Interviewer: The target is an SH3 domain-containing protein from Pseudomonadota: MIRTITRFILSLSLACLLGATAAKADEAAQCRARDGTYLTGVILHGPFYVHAREYRHGVALSHTKILLRAADGQIYDIRADNVFAAGYDAAPGRVPAPLSGMRHGDLLSLCGKTYQTRSGRMGMDWVHINCGDTPRHNAPNGWLKEIGPAMTPGRNLESSEEYCSLW

The starting design is a 66-residue minibinder: SSSGEPPTPEKLARIRKAIARFEKMIASGKLPEEDAMDLRLPIAALELALETGDVNNERIEFIISA

Folding the sequences together gives this model.
């Protein structure tokens, strides 16, 4: 009786914000079903290219770094694996499309794996598909989505299957 | 790309009023916990807009008109 009654009192515009957040709540459940941790936030800095420290079968496992201020107030170092971006092959040494379209002030919806560094800074990785239905130990089937101007999540920018055979 | 328009005092005041309204709603304790957390994302977007001066976009107008 609590949440529904509160919604009926709210202004139409505020109800739209909470309605978009009801879609966010559905995403939180979807993320849990995919063995991930759900996060939303605003881009403070990035995207930045991070050179590969590891190659797998000759493919550079480079990353795109985003510094995100999360809705919980914490700042996260987000690491997206470039091989799951559709434009990876076209962007050697650079942030690939569609990740390259992200801008300061953009809002993100993320499903991935969080961690805490010794400095206390938060990180998140595994913001990409887990290559179908075959889960790996502690490997979420995650996402990285932009949230549009009407506060609705977009498509998963980390959904390319081209390099799934690497694992 | 940006239009290059500077923020007006009126626009900044509207943004600050929206932040204050949402924070007051959260602090009141009358919202269920999940609704209070949901308002944190629009607040974060408005706070960043104030920090950077990038206030003339569709998202900011959507939020402050709520």
């Amino acid at each position: 009786m609590i949440r529904t009654i509160t919604r009926f009192i709210l202004s139409l515009s505020l109800a739209c914000l909470l309605g978009a957040t009801a879609a966010k709540a559905d995403e939180a459940a979807q993320c849990r079903a995919r063995d991930g941790t759900y996060l939303t936030g605003v881009i403070l800095h990035g995207p930045f290219y991070v050179h590969a420290r590891e190659y797998r079968h000759g493919v550079a496992l480079s990353h795109t770094k985003i510094l995100l201020r999360a809705a919980d107030g914490q700042i996260y170092d987000i690491r997206a694996d470039n091989v799951f971006a559709a434009g990876y092959d076209a962007a050697p040494g650079r942030v690939p499309a569609p990740l390259s379209g992200m801008r300061h002030g953009d809002l993100l919806s993320l499903c991935g794996k969080t961690y805490q560094t010794r400095s206390g800074r938060m990180g998140m990785d595994w913001v990409h598909i887990n290559c179908g239905d075959t889960p790996r130990h502690n490997a979420p089937n995650g996402w990285l989505k932009e949230i549009g101007p009407a506060m609705t999540p977009g498509r998963n920018l980390e959904s390319s299957e081209e390099y799934c055979s690497l694992w | 790309s940006s239009s290059g328009e500077p923020p007006t005092p009126e626009k900044l005041a509207r943004i600050r009023k929206a932040i204050a309204r949402f924070e007051k709603m959260i602090a009141s304790g009358k919202l269920p916990e999940e609704d209070a957390m949901d308002l944190r994302l629009p607040i974060a977007a408005l706070e960043l807009a104030l920090e950077t001066g990038d206030v003339n976009n569709e998202r900011i107008e959507f939020i402050i008109s709520a």

Where do they meet?

Designer: Binder helix 2 lies across target strands bearing Thr40, Val42 and Leu107, while helix 3 meets the target's Pro149 to Met151 loop and its helix around Leu17. These structures and all outcomes are predictions, with no binding measured.

Interviewer: Each trial alters the reference, the best binder so far. Loop residue Pro32 grazes target Arg3. Would P32L make the binder better?

Designer: Probably not; it looks unchanged. Leucine finds no lasting contact, so the swap is dropped.

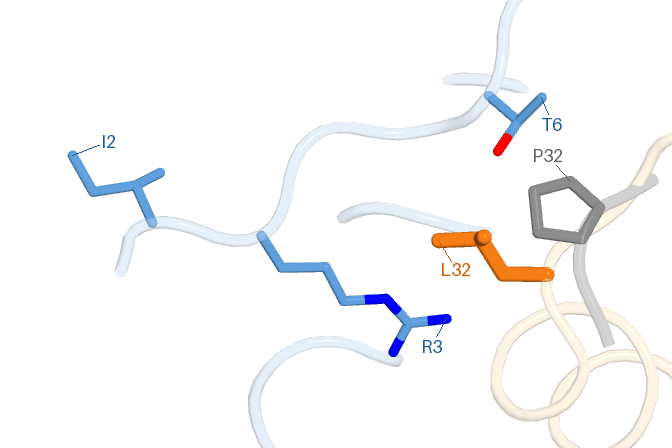
P32L near target Arg3, with the old side chain gray, the new orange and target residues blue. In every panel, a dashed line is a polar contact in that particular model; the text goes by what most predictions agree on, which may be fewer bonds.

Interviewer: Glu58 in helix 3 rests on target Pro149. Is E58R a weaker or stronger partner?

Designer: Apparently neither, in the model. Arginine keeps that contact, suggesting charge matters little here.

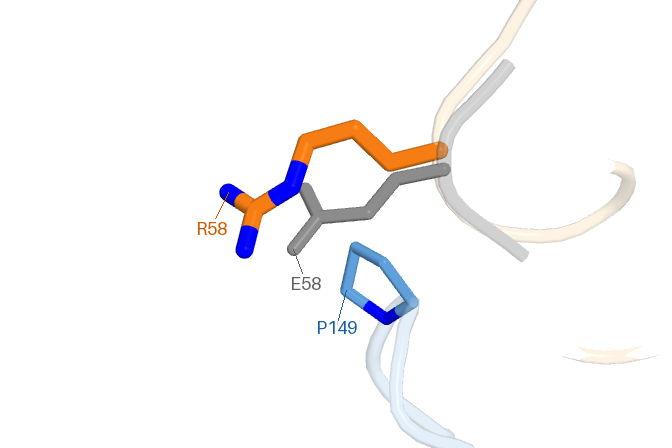
E58R beside target Pro149.

Interviewer: Binder Glu34 pairs with target Arg3, Leu41 covers target Thr40, Gly41, Leu107 and Met151, and Ser65's backbone hydrogen-bonds to target Ser13. Which way does E34Y/L41H/S65L push binding?

Designer: Sharply downward, by prediction. No reliable pose emerges. Polar histidine may disrupt leucine's packing, but no swap is isolated.

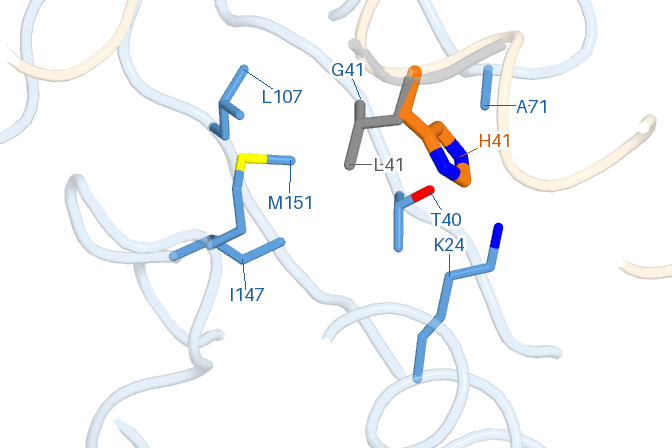
L41H overlaid on the earlier pose, near target Thr40 and Leu107.

Interviewer: Binder Asp38 pairs with target Arg3 and touches Thr21; Ala45 and Ile63 graze target Leu107 and Leu17, respectively. What would you expect from D38L/A45L/I63M?

Designer: Probably weaker binding. The pose is too uncertain to show why.

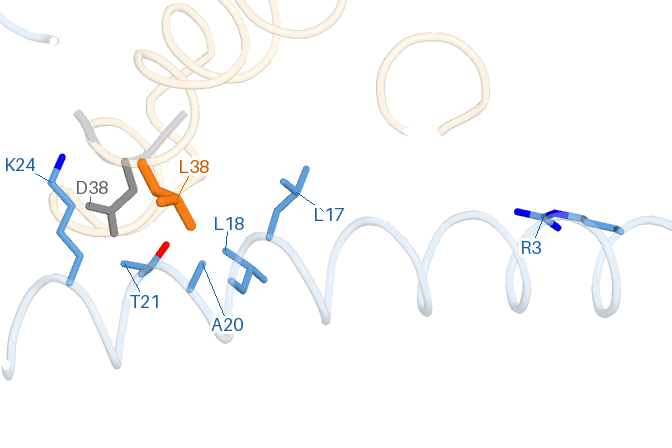
D38L near target Arg3 and Thr21.

Interviewer: Ile15 in helix 1 has no steady target contact; helix 2's Pro42 and Thr52 touch target Met151 and His104, respectively. Would I15V/P42A/T52S improve the binder?

Designer: Probably, yes, and greatly, so it becomes the reference. Ala42 grazes target Leu17, Ser52 grazes target His104, and Val15 stays uninvolved. Asp38 gains target Leu18 and Phe62 gains target Ser13, though other contacts go. Removing proline may relax helix 2, but the credit belongs to the trio.

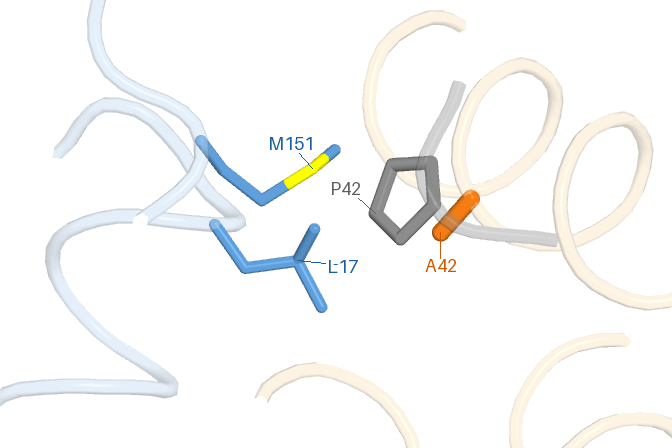
P42A near target Leu17 and Met151.

Interviewer: Binder Met37 touches target Ala71 and Asp72, Ser52 grazes target His104, and Phe62 nestles among target Ser13, Cys16, Ala150 and Met151. Is M37Q/S52T/F62K weaker or stronger?

Designer: Much weaker, the model suggests. Lys62 reaches only target Pro149, while Gln37 and Thr52 skim target Ala71 and His104. Losing the aromatic packing is a plausible cause.

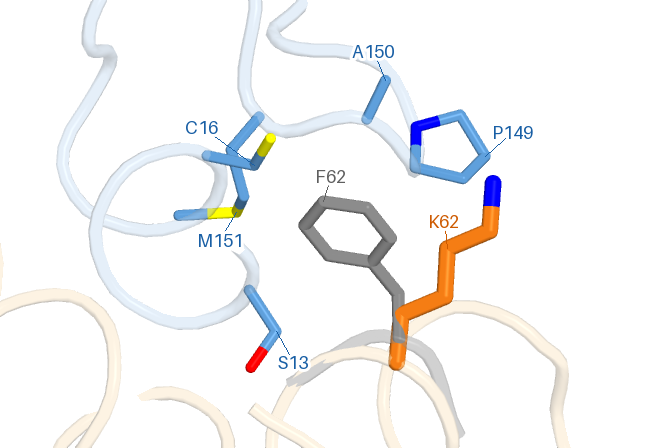
F62K near target Cys16, Pro149 and Met151.

Interviewer: Arg59 in helix 3 lies against target Leu107, Pro149 and Met151 and hydrogen-bonds to Ile147's backbone. Where does R59M push binding?

Designer: Downward, in the prediction. Methionine touches target Leu107, Gly148 and Pro149 but cannot donate that hydrogen bond, which likely matters.

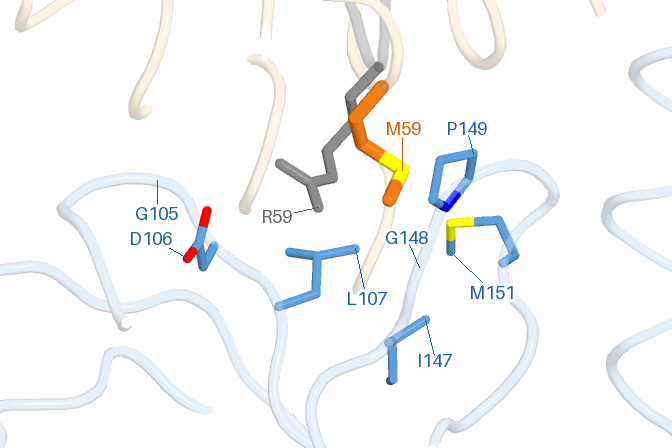
R59M near target Leu107 and Ile147.

Interviewer: Binder Leu41 covers the target strands, Phe62 spans the target's helix and loop, and terminal Ala66 touches target Ser13 and Leu14. What should L41R/F62N/A66L do to binding?

Designer: Probably weaken it greatly. The binder finds no dependable placement, perhaps because two hydrophobic anchors turn polar.

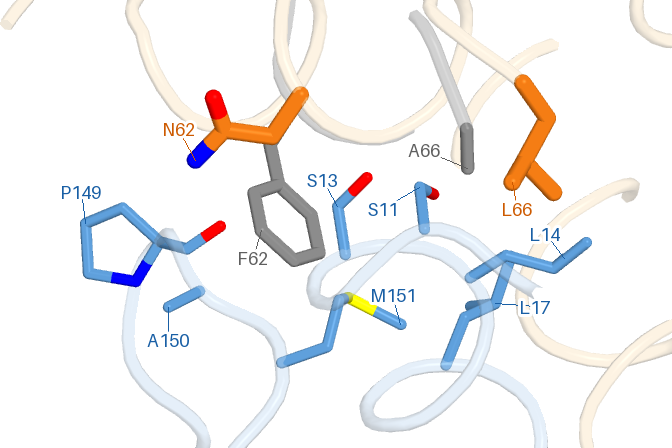
F62N/A66L overlaid on the earlier pose, near target Ser13 and Met151.

Interviewer: Binder Asp38 contacts target Arg3, Leu17 and Leu18, Arg40 grazes target Ala71, and Phe62 has its usual niche. Would D38F/R40K/F62S help?

Designer: Probably not; it looks far worse. Phe38 meets target Thr21 and Lys24, Lys40 holds nothing, and Ser62 hydrogen-bonds to target Pro149's backbone. That seems a poor exchange for a salt bridge and Phe62's packing.

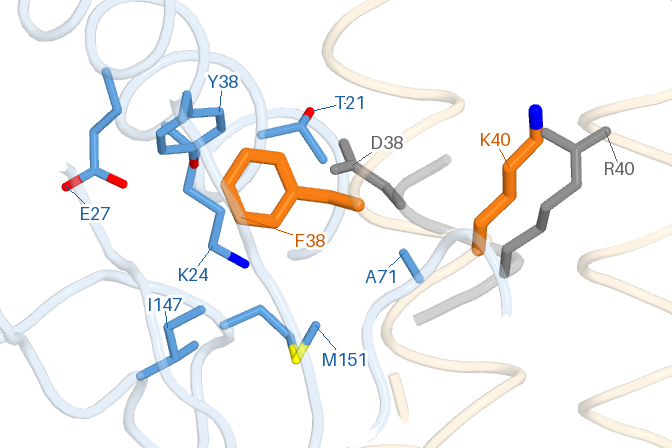
D38F/R40K near target Thr21, Lys24 and Ala71.

Interviewer: Binder Ala42 brushes target Leu17. Is A42E a weaker or stronger partner?

Designer: Far weaker, by prediction, with no trustworthy pose. A larger, charged side chain probably fits badly near target Leu17 and Met151.

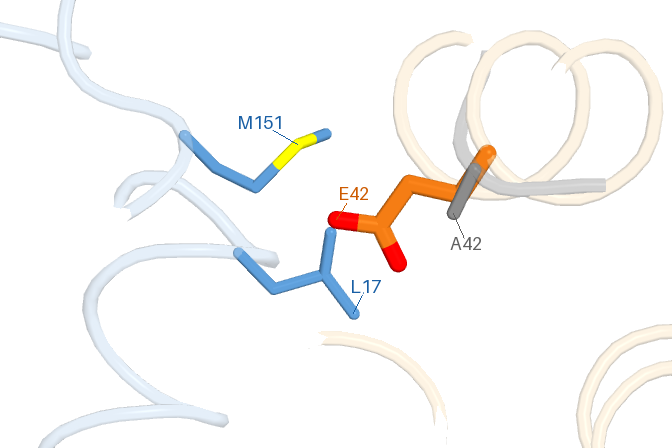
A42E overlaid on the earlier pose, near target Leu17 and Met151.

Interviewer: Binder Phe62 and Ile63 share target Met151, and Ala66 touches target Ser13 and Leu14. In which direction does F62W/I63W/A66N push binding?

Designer: Steeply downward, as modelled. Trp62 touches only target Pro149, Trp63 shifts to target Leu107, and Asn66 lets go. The rings may be too bulky.

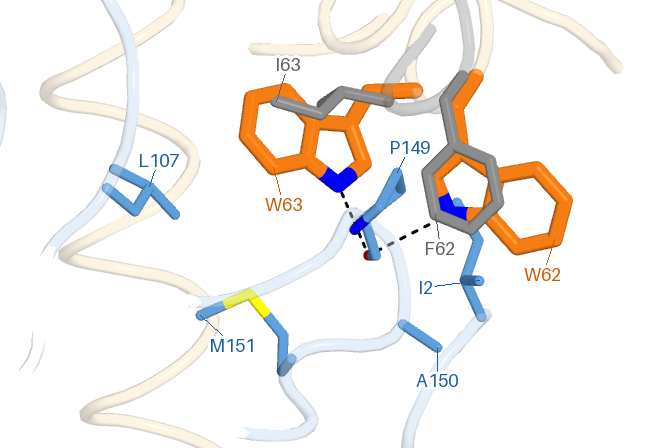
F62W/I63W near target Leu107 and Pro149, with the old binder overlaid on the new pose.

Interviewer: Binder Arg59 bonds to target Ile147's backbone. What do you expect R59L to do to binding?

Designer: Probably weaken it. Leucine keeps target Leu107 and Pro149 but, like methionine, loses the hydrogen bond. Hydrophobic contact alone seems insufficient.

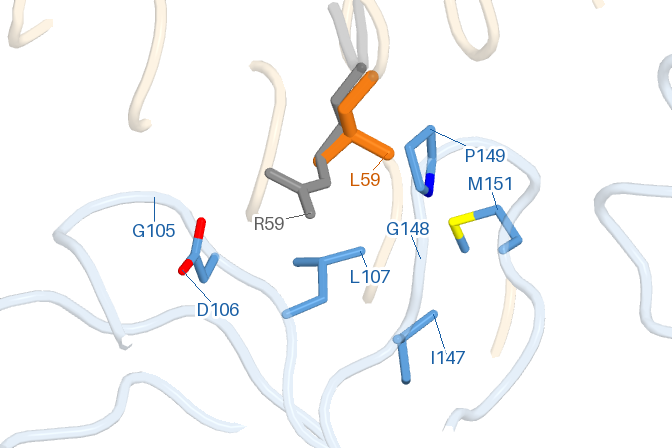
R59L near target Leu107, Ile147 and Pro149.

Interviewer: Binder Glu34 touches target Arg3, Ala42 skims target Leu17, and loop residue Asn57 has no steady partner. Would E34D/A42L/N57S be better?

Designer: Probably not; it looks worse. Asp34 moves to target Ala25, Leu42 meets target Leu17 and Met151, and Ser57 stays free. Ala45 loses target Leu107, so leucine's bulk may displace helix 2, though the swaps are confounded.

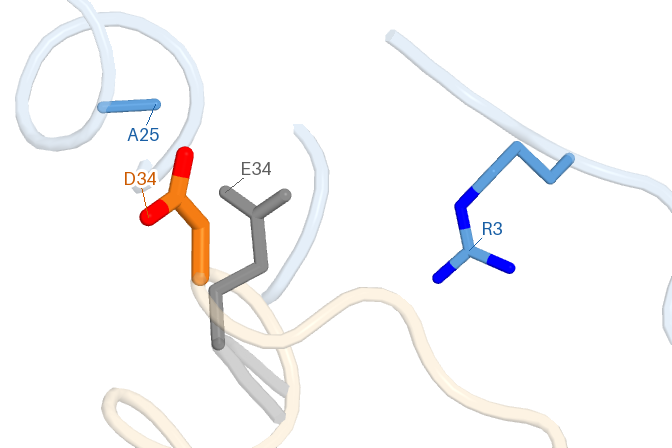
E34D near target Arg3 and Ala25.

Interviewer: Binder Asp38 pairs with target Arg3 and lies against Leu17 and Leu18. Is D38P weaker or stronger?

Designer: Weaker, the prediction suggests. Proline touches target Thr21 and Lys24 instead. It forfeits the salt bridge and may strain helix 2.

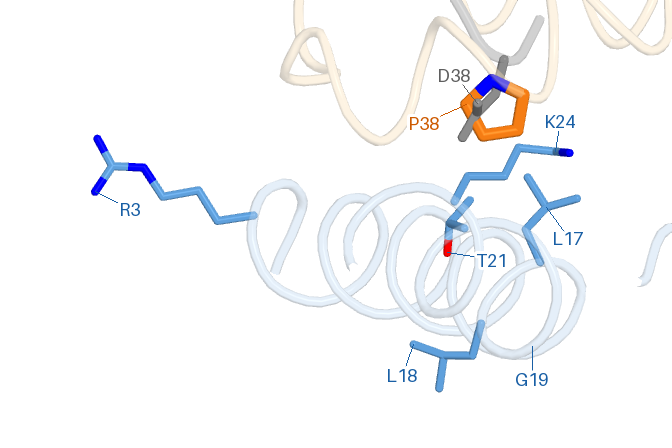
D38P near target Arg3, Thr21 and Lys24.

Interviewer: Ile63 in helix 3 leans on target Met151. Which way does I63R move binding?

Designer: Far downward, as computed. No convincing pose remains, possibly because arginine brings charge and length to a hydrophobic contact.

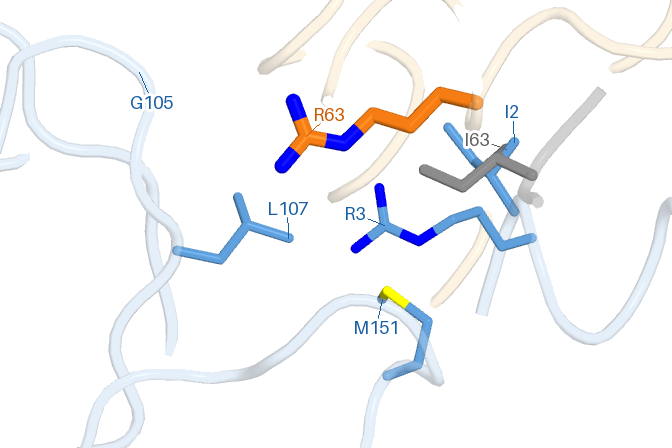
I63R near target Leu107 and Met151.

Interviewer: Asp35 in helix 2 pairs with target Arg3 and touches Leu18. What might D35E do to binding?

Designer: Probably nothing, so the reference stands. Glutamate keeps target Leu18 without the salt bridge, which may be dispensable.

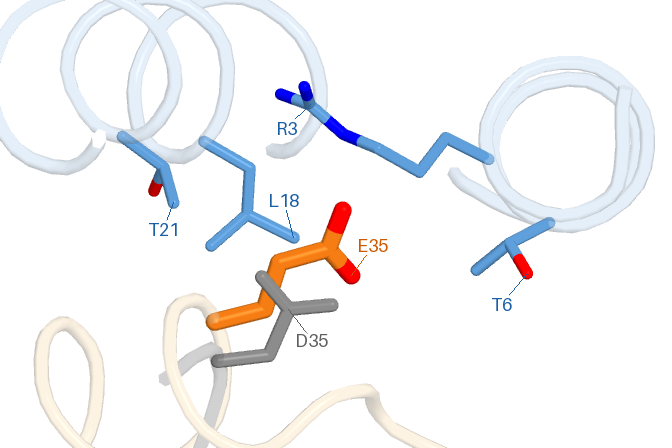
D35E near target Arg3 and Leu18.

Interviewer: Leu48 in helix 2 sits against target Val42, Leu44 and His104. Would L48V make the binder better?

Designer: Probably, yes, and it becomes the reference. Valine keeps those partners, while Asp38 and Glu47 gain salt bridges to target Lys24 and Arg69, respectively. A shorter side chain may let the helix settle closer.

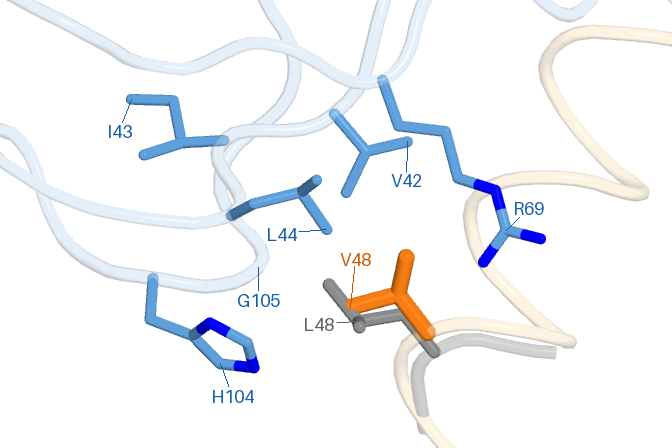
L48V near target Val42, Leu44 and His104.

Interviewer: Binder Ala45 touches target Leu107, Arg59 bonds to the backbone of target Ile147 and Gly148, and Ser65 grazes target Ser13. Is A45L/R59W/S65H weaker or stronger?

Designer: Much weaker, in the model. Leu45 adds target Val42, Trp59 spreads over the target loop without those bonds, and His65 still grazes target Ser13. Binder Phe62 and Ile63 lose target Met151, so crowding may contribute.

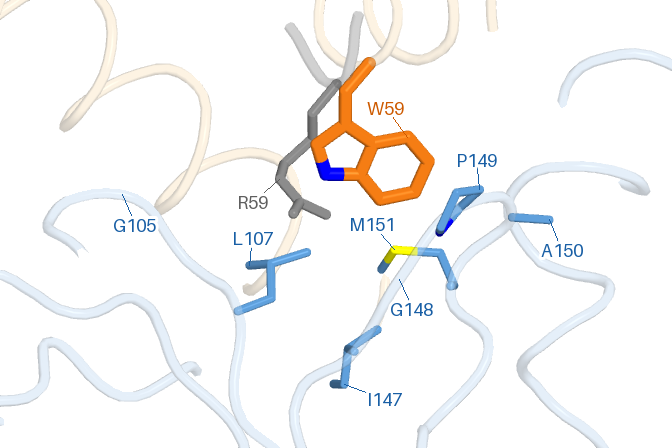
R59W near target Ile147, Pro149 and Met151.

Interviewer: Which design comes out best?

Designer: The one carrying I15V/P42A/L48V/T52S, predicted to be far better than the start, with a confidently modelled interface: SSSGEPPTPEKLARVRKAIARFEKMIASGKLPEEDAMDLRLAIAALEVALESGDVNNERIEFIISA

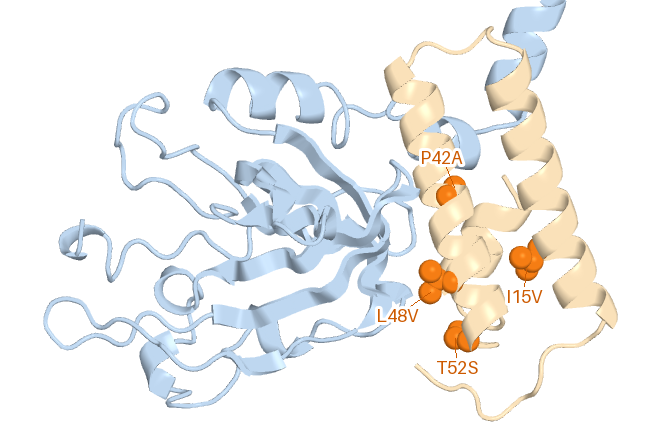
The final complex, with the target pale blue, the binder pale orange and changed side chains as orange spheres.

Interviewer: What does this target want from a binder?

Designer: The predictions favor moderately sized hydrophobic groups: binder Leu41 and Val48 on the target strands, Phe62 between the target's helix and loop, and Ile63 against target Met151. They favor arginine at binder position 59 for backbone hydrogen bonds, and the best model has acidic Asp38 facing target Lys24, with Glu47 and Glu51 facing target Arg69. Small alanines seem to suit binder positions 42 and 45.

Single swaps argue against glutamate at 42, arginine at 63, proline at 38 and purely hydrophobic residues at 59. Combined swaps suggest, less firmly, avoiding polar residues at 41 and 62 and extra bulk at 42, 45, 62 and 63.